Q: The target is a double-stranded DNA-binding domain containing protein from Trichomonas vaginalis.

Target sequence: MNSQQQQQKAQEEKAKQMEEQRKAMLDKILSTEAKERLGRISLVKPEKSRLVEDLCLQMAQQNNLGAQISDAQLMEILNKVSASEQTHEVKIKHHGKADEAWDDDDEGW

Starting minibinder: SDEEERQYRAMYRESKRLLDLARKIVAANAGGDTAEDDRRLLRSAERNYNEARESMREYLRARAQ

Predicted complex (target, then binder):
Amino acid sequence: MNSQQQQQKAQEEKAKQMEEQRKAMLDKILSTEAKERLGRISLVKPEKSRLVEDLCLQMAQQNNLGAQISDAQLMEILNKVSASEQTHEVKIKHHGKADEAWDDDDEGW
Amino acid sequence: SDEEERQYRAMYRESKRLLDLARKIVAANAGGDTAEDDRRLLRSAERNYNEARESMREYLRARAQ
């Protein structure tokens, strides 16, 4: 196994750990009913489920975590995703320029 | 390569976002039934963030040589 293959394998392991972390976060921010609905959606339409998950995480980051995301709120998010797909535009667009402002890069070393 | 750099930077950004969320979860549930589980989640998020940041720094340093 060469150095590039070892690096790729390490990145895959880190990506897997990140996905596990993401799932743990979703478990904390979603109500039981919302988790069950999302689970059913993920079996049929995994890409749509992923988009809904991203929006749930975004809501949790932007808002106070006073209450979990309800099933009704999940349905609203699902409807927005479905409507976005009909209008051609899937809004997972990253602005790399905004990500370059890392003022909070902690120097913990 | 540019694709590799994007992958390292994306991993760093995602790890930071999850760390920030873990901090919010711990603060929101402080003293509750899930407090220890939430702190365990936070420690895991801190570990993932530190690893992603270090990996990105090592990649960028090696590329600059």

A: Every structure and effect on binding described here comes from computation, not experiment.

Q: Is the binder predicted to gain affinity from tryptophan in place of Arg53 and aspartate in place of Ser55, both in helix 2?

A: No, predicted affinity is essentially unchanged, so the starting design remains the current lead. Asp55 turns a hydrogen bond with target Lys14 into a salt bridge, while position 53 loses contact with target Trp109.

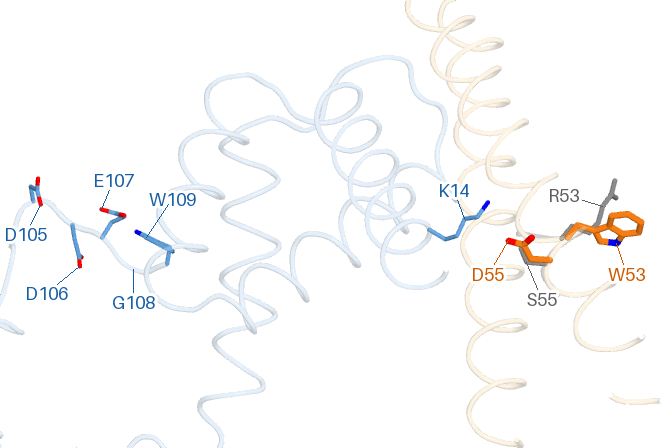
Tryptophan replaces Arg53 and aspartate replaces Ser55 near target Lys14 and Trp109, with old side chains gray, new ones orange and target residues blue. Dashes in these pictures mark polar contacts in a single prediction; the description keeps to bonds found in a majority of the models.

Q: Is the variant with tryptophan in place of Gln7 (helix 1) and isoleucine in place of Ala45 (helix 2) a predicted gain, loss or neutral?

A: A gain, and it becomes the current lead. Trp7 reaches target Gln11, which glutamine did not hold, and Ile45 rests against target Gln21, which alanine only grazed. Larger nonpolar side chains probably cover more surface, though neither mutation can be credited alone.

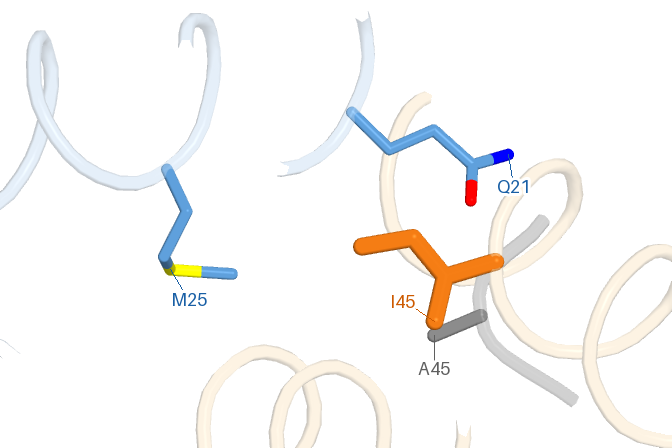
Isoleucine replaces Ala45 beside target Gln21 and Met25.

Q: How does aspartate in place of Leu18, in helix 1, affect predicted affinity?

A: It falls sharply, and the lead stays. Leucine nestles against target Gln21, Arg22 and Met25; aspartate keeps only Met25, and binder Glu14 and Ser15 lose target Met18. Burying a short, charged side chain among these methionines is probably costly.

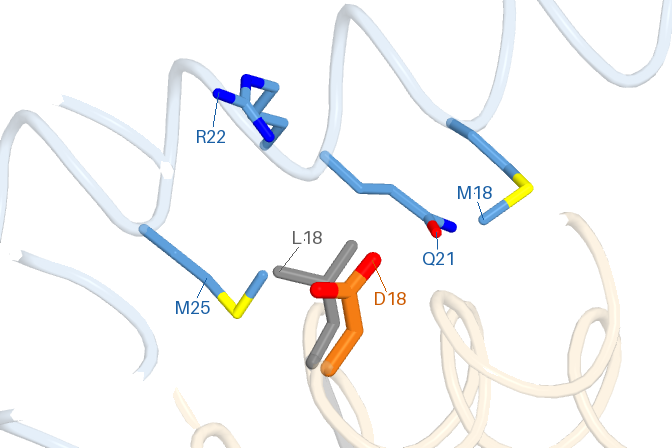
Aspartate replaces Leu18 among target Met18, Gln21, Arg22 and Met25.

Q: With methionine in place of Leu18, is binding predicted to be tighter than the current lead's?

A: No, weaker, so leucine stays. Methionine keeps target Arg22 and Met25 and trades Gln21 for Leu57, while binder Arg17 loses its salt bridge to target Asp54. Shape seems to matter here as well as hydrophobicity.

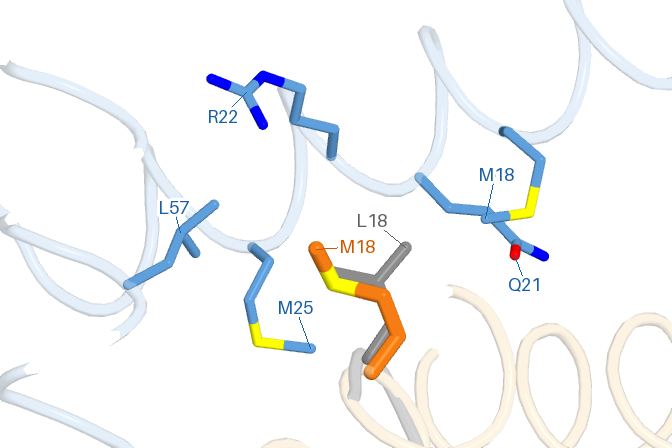
Methionine replaces Leu18 near target Gln21, Arg22, Met25 and Leu57.

Q: Do leucines in place of Tyr8 and Lys24, in helix 1, raise predicted affinity?

A: No, it holds level, and neither is kept. Position 8 gives up only glancing contacts. Leu24 exchanges a hydrogen bond to the backbone of target Gln61 for packing against the loop residues Asn64 and Leu65, possibly an even trade.

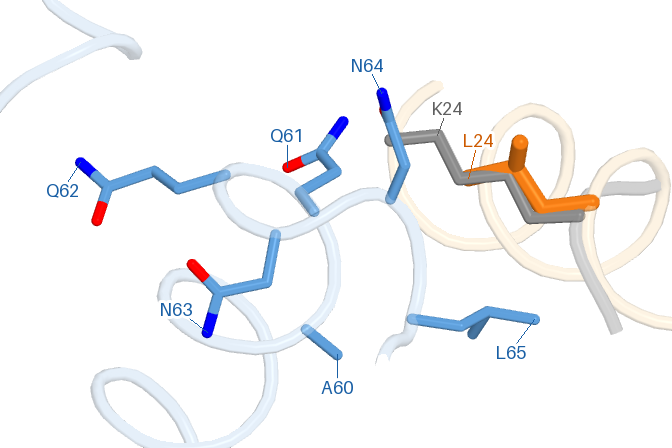
Leucine replaces Lys24 near target Gln61, Asn64 and Leu65.

Q: How would you label the prediction for serine in place of Ala10 (helix 1) with isoleucine in place of Leu41 (helix 2)?

A: Neutral, leaving the lead as it is. Position 10 makes no lasting contact either way. Leu41 lies against target Ala24 and Lys28, whereas isoleucine only brushes Met25 and Lys28. New contact between binder Ile45 and target Met25 may compensate.

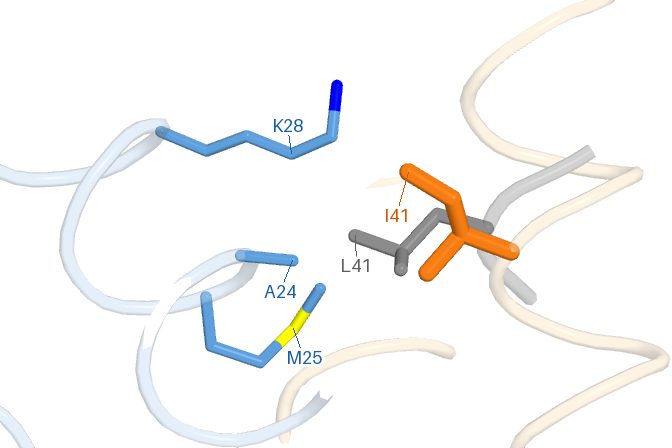
Isoleucine replaces Leu41 near target Ala24, Met25 and Lys28.

Q: What is the expected effect of isoleucine in place of Trp7 and serine in place of Arg17, in helix 1?

A: Predicted affinity decreases, and both are dropped. Ile7 hardly reaches target Gln11. Arg17, despite sitting near the like charge of target Arg22, forms a salt bridge with Asp54 and lies along Leu57 and Gln61; serine offers just a backbone hydrogen bond to Gln61. Either shortened side chain could be responsible.

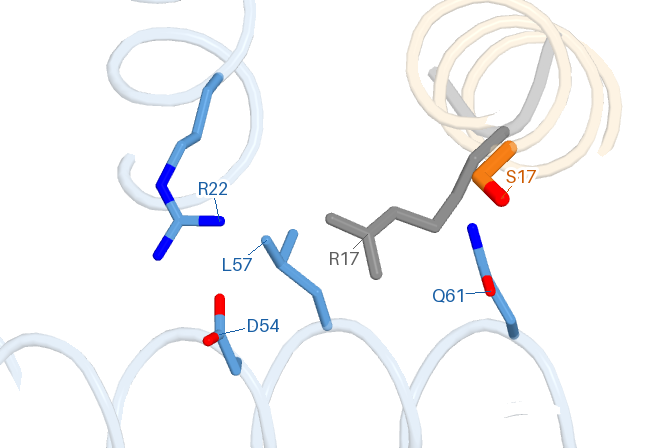
Serine replaces Arg17 near target Arg22, Asp54, Leu57 and Gln61.

Q: Should phenylalanine in place of Leu18, with leucine in place of Ser44 in helix 2, bind more tightly than the current lead?

A: No, less tightly in the prediction, so neither is kept. Phe18 retains leucine's partners and adds target Met18, but Leu44 loses serine's hydrogen bonding to target Gln21, and binder Arg17 loses its salt bridge. The ring may crowd its neighbors, or the lost polar contacts may be the cause.

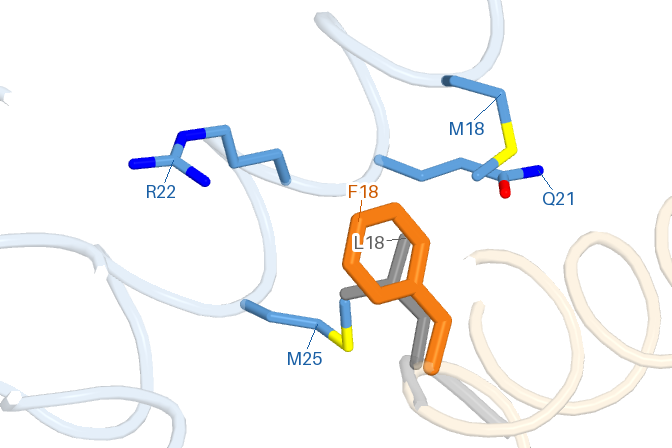
Phenylalanine replaces Leu18 among target Met18, Gln21, Arg22 and Met25.

Q: Is isoleucine in place of Leu21, in helix 1, a predicted gain-of-affinity mutation?

A: Yes, predicted affinity improves, making this the current lead. Both side chains touch target Met25, Leu57, Ala60 and Gln61. However, binder Asp20 now meets Gln61, and binder Lys24 adds a hydrogen bond to the Ala60 backbone. Branching closer to the main chain may seat the helix better on this largely nonpolar patch.

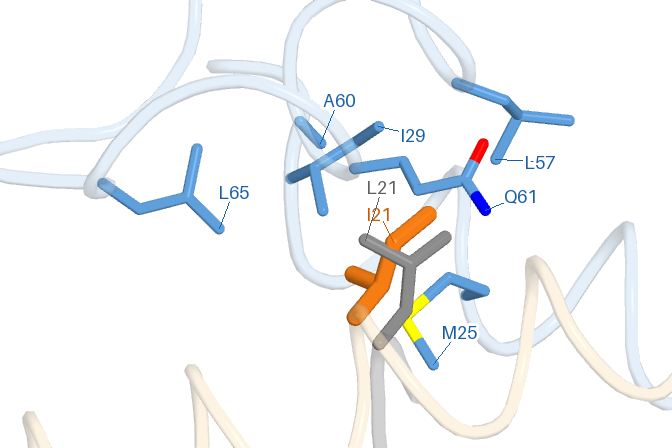
Isoleucine replaces Leu21 near target Met25, Leu57, Ala60 and Gln61.

Q: Gain, loss or neutral: what is predicted for leucine in place of Lys16 (helix 1) and asparagine in place of Arg57 (helix 2)?

A: Neutral, so the lead stands. Lys16 only skims target Gln61, and Arg57 and both replacements make no lasting contact. Binder Lys24 loses its bond to target Ala60 without evident cost.

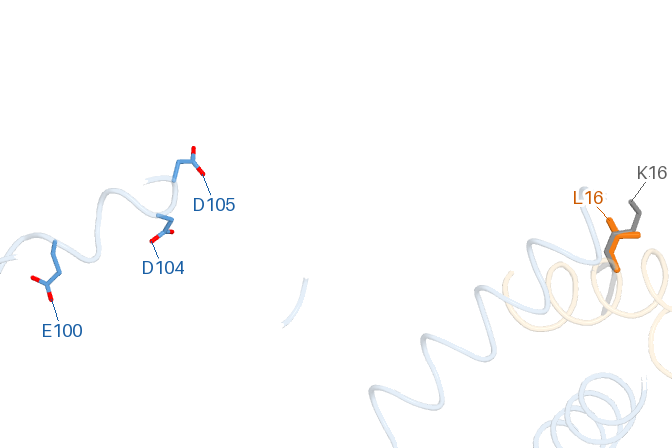
Leucine replaces Lys16, shown with target Glu100, Asp104 and Asp105.

Q: What happens to modelled affinity with phenylalanine in place of Arg9 and histidine in place of Tyr12, in helix 1?

A: Nothing discernible, and neither is adopted. Both positions touch target Trp102 in the starting design, but neither engages the target in the current lead or this variant.

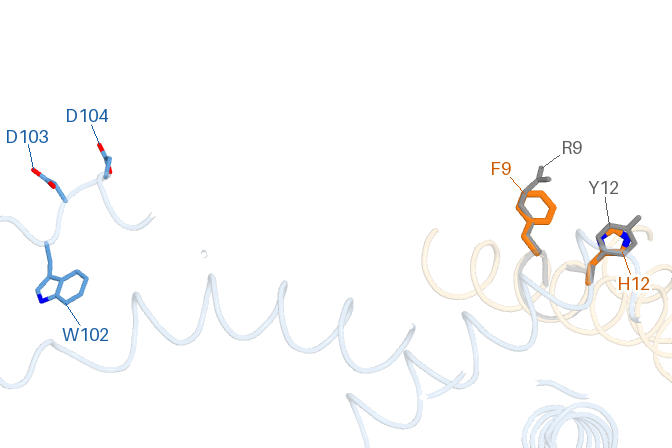
Phenylalanine replaces Arg9 and histidine replaces Tyr12, shown with target Trp102, Asp103 and Asp104.

Q: Is leucine in place of Arg57 expected to bind more tightly than the current lead?

A: No, about as tightly in the prediction, so arginine stays. Neither residue holds the target, which probably explains the tolerance.

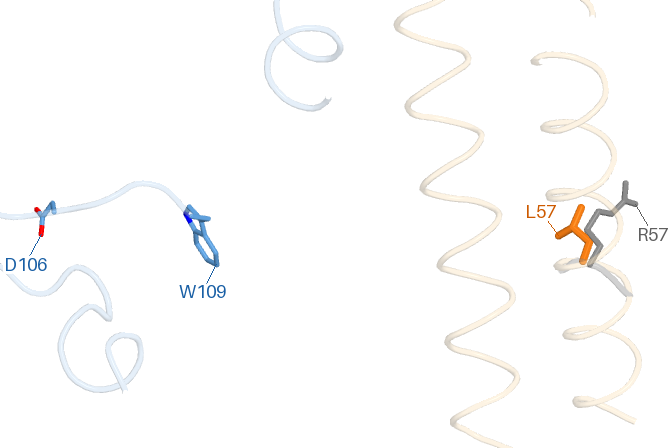
Leucine replaces Arg57, shown with target Asp106 and Trp109.

Q: Does predicted affinity improve with asparagine in place of Ile25 (helix 1) and phenylalanine in place of Tyr49 (helix 2)?

A: No, it is about the same, and the lead is retained. Asn25 keeps target Lys28 but loses Met25, which binder Leu41 picks up, perhaps offsetting the loss. Position 49 stays out of contact.

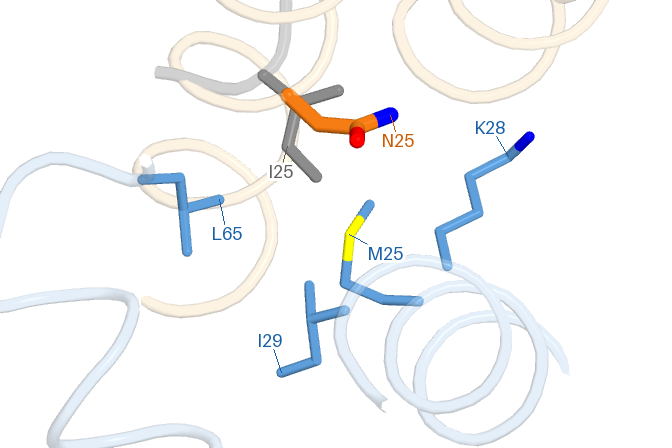
Asparagine replaces Ile25 near target Met25 and Lys28.

Q: Which predicted label fits glutamine in place of Met11, in helix 1: gain, loss or neutral?

A: Neutral, so methionine remains. It touches target Lys14 and Met18; glutamine, similar in length, keeps Met18, which may be enough.

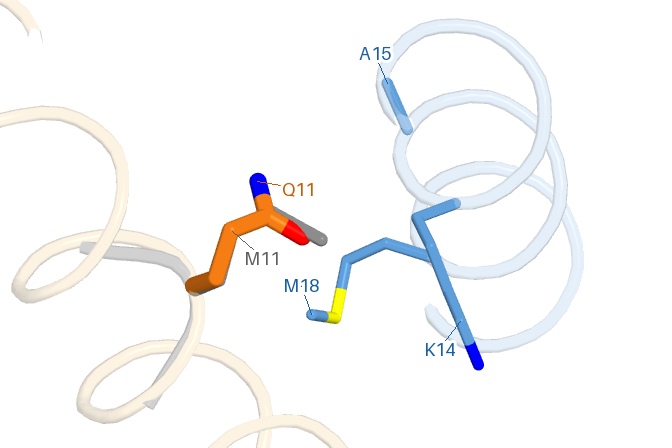
Glutamine replaces Met11 near target Lys14 and Met18.

Q: How does computed affinity respond to leucine in place of Glu51, in helix 2?

A: It shows no clear change, and glutamate stays. The salt bridge to target Lys14 disappears, while binder Trp7 gains contact with that lysine. The bridge seems dispensable, as solvent-exposed ones often are.

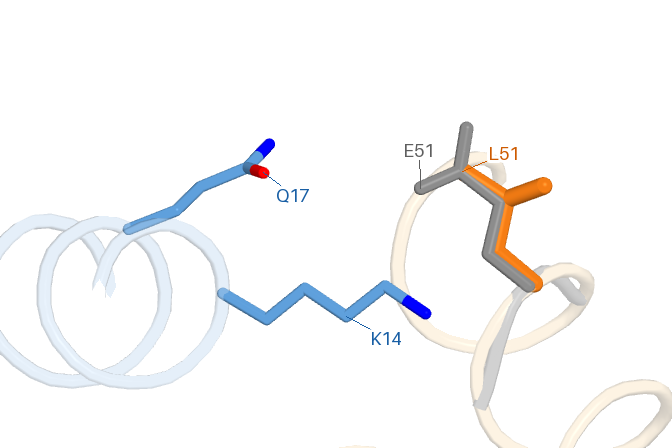
Leucine replaces Glu51 near target Lys14 and Gln17.

Q: With glutamate in place of Lys24 and glutamine in place of Arg53, is predicted binding tighter than the current lead's?

A: No, weaker, and both are discarded. Lys24 hydrogen-bonds to the backbone of target Ala60, Gln61 and Asn63, while glutamate only grazes Asn64. Position 53 is out of contact either way, so Glu24 is the likelier cause. Since leucine was tolerated there earlier, the problem may be a negative charge facing backbone carbonyls.

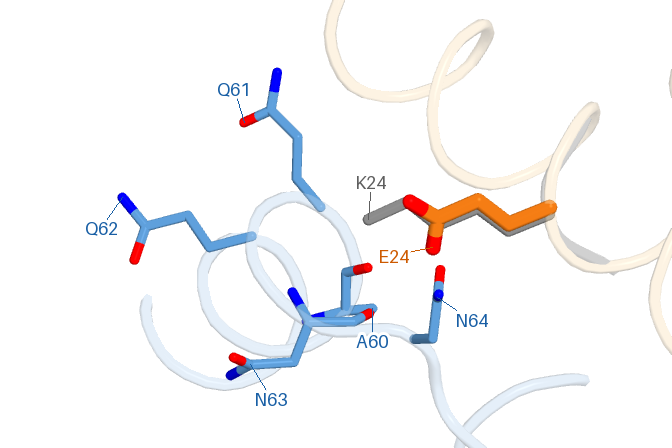
Glutamate replaces Lys24 near target Ala60, Gln61, Asn63 and Asn64.

Q: Is glutamine in place of Lys16 predicted to increase affinity?

A: No, predicted affinity is about unchanged, so lysine stays. A faint contact with target Gln61 disappears, as does binder Lys24's bond to target Ala60, and neither seems to matter much.

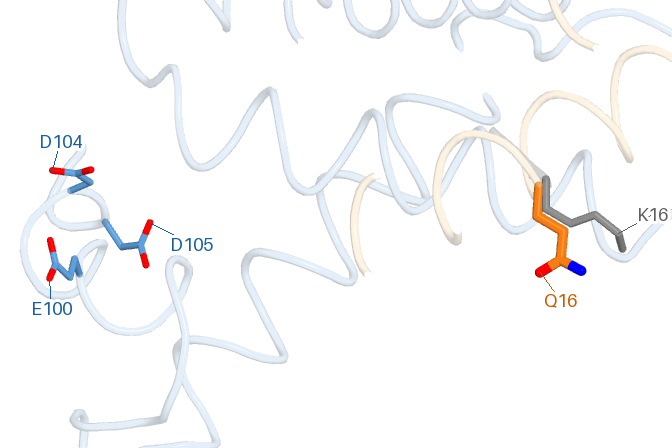
Glutamine replaces Lys16, shown with target Glu100, Asp104 and Asp105.

Q: Which design is best overall?

A: The one carrying Trp7, Ile21 and Ile45. Its predicted binding is far better than the starting design's, and its interface is modelled with confidence.

Final sequence: SDEEERWYRAMYRESKRLLDIARKIVAANAGGDTAEDDRRLLRSIERNYNEARESMREYLRARAQ

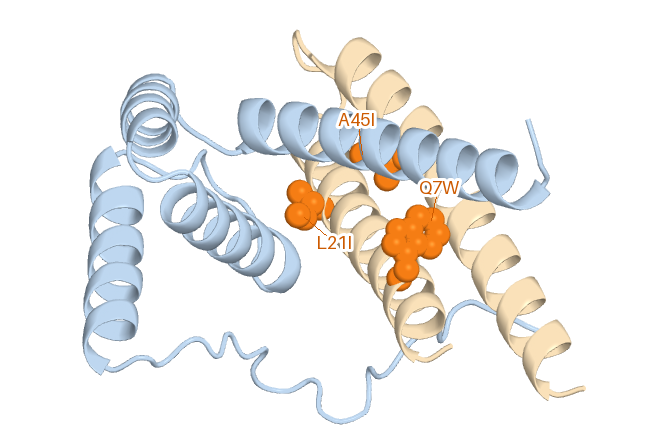
The final complex shows the target in pale blue, the binder in pale orange and side chains changed from the start as orange spheres.

Q: What does this target want from a binder?

A: The predictions favor branched nonpolar side chains around target Met25: leucine at binder position 18 and isoleucine at 21. They also favor binder Trp7 and Ile45, introduced together, covering target Gln11 and Gln21.

Around that core, they support keeping binder Arg17 for target Asp54, Ser44 for target Gln21, and Lys24 for the backbone near target Gln61, although each was changed only alongside another mutation. Binder positions 9, 11, 12, 16, 51 and 57 look tolerant, and the starting contacts with target Trp102 and Trp109 appear unnecessary.

The predictions argue most strongly against aspartate at binder position 18, and also against methionine there. Less certainly, they disfavor phenylalanine at 18, leucine at 44, a negative charge at 24, and shortening the side chains at 7 and 17 together.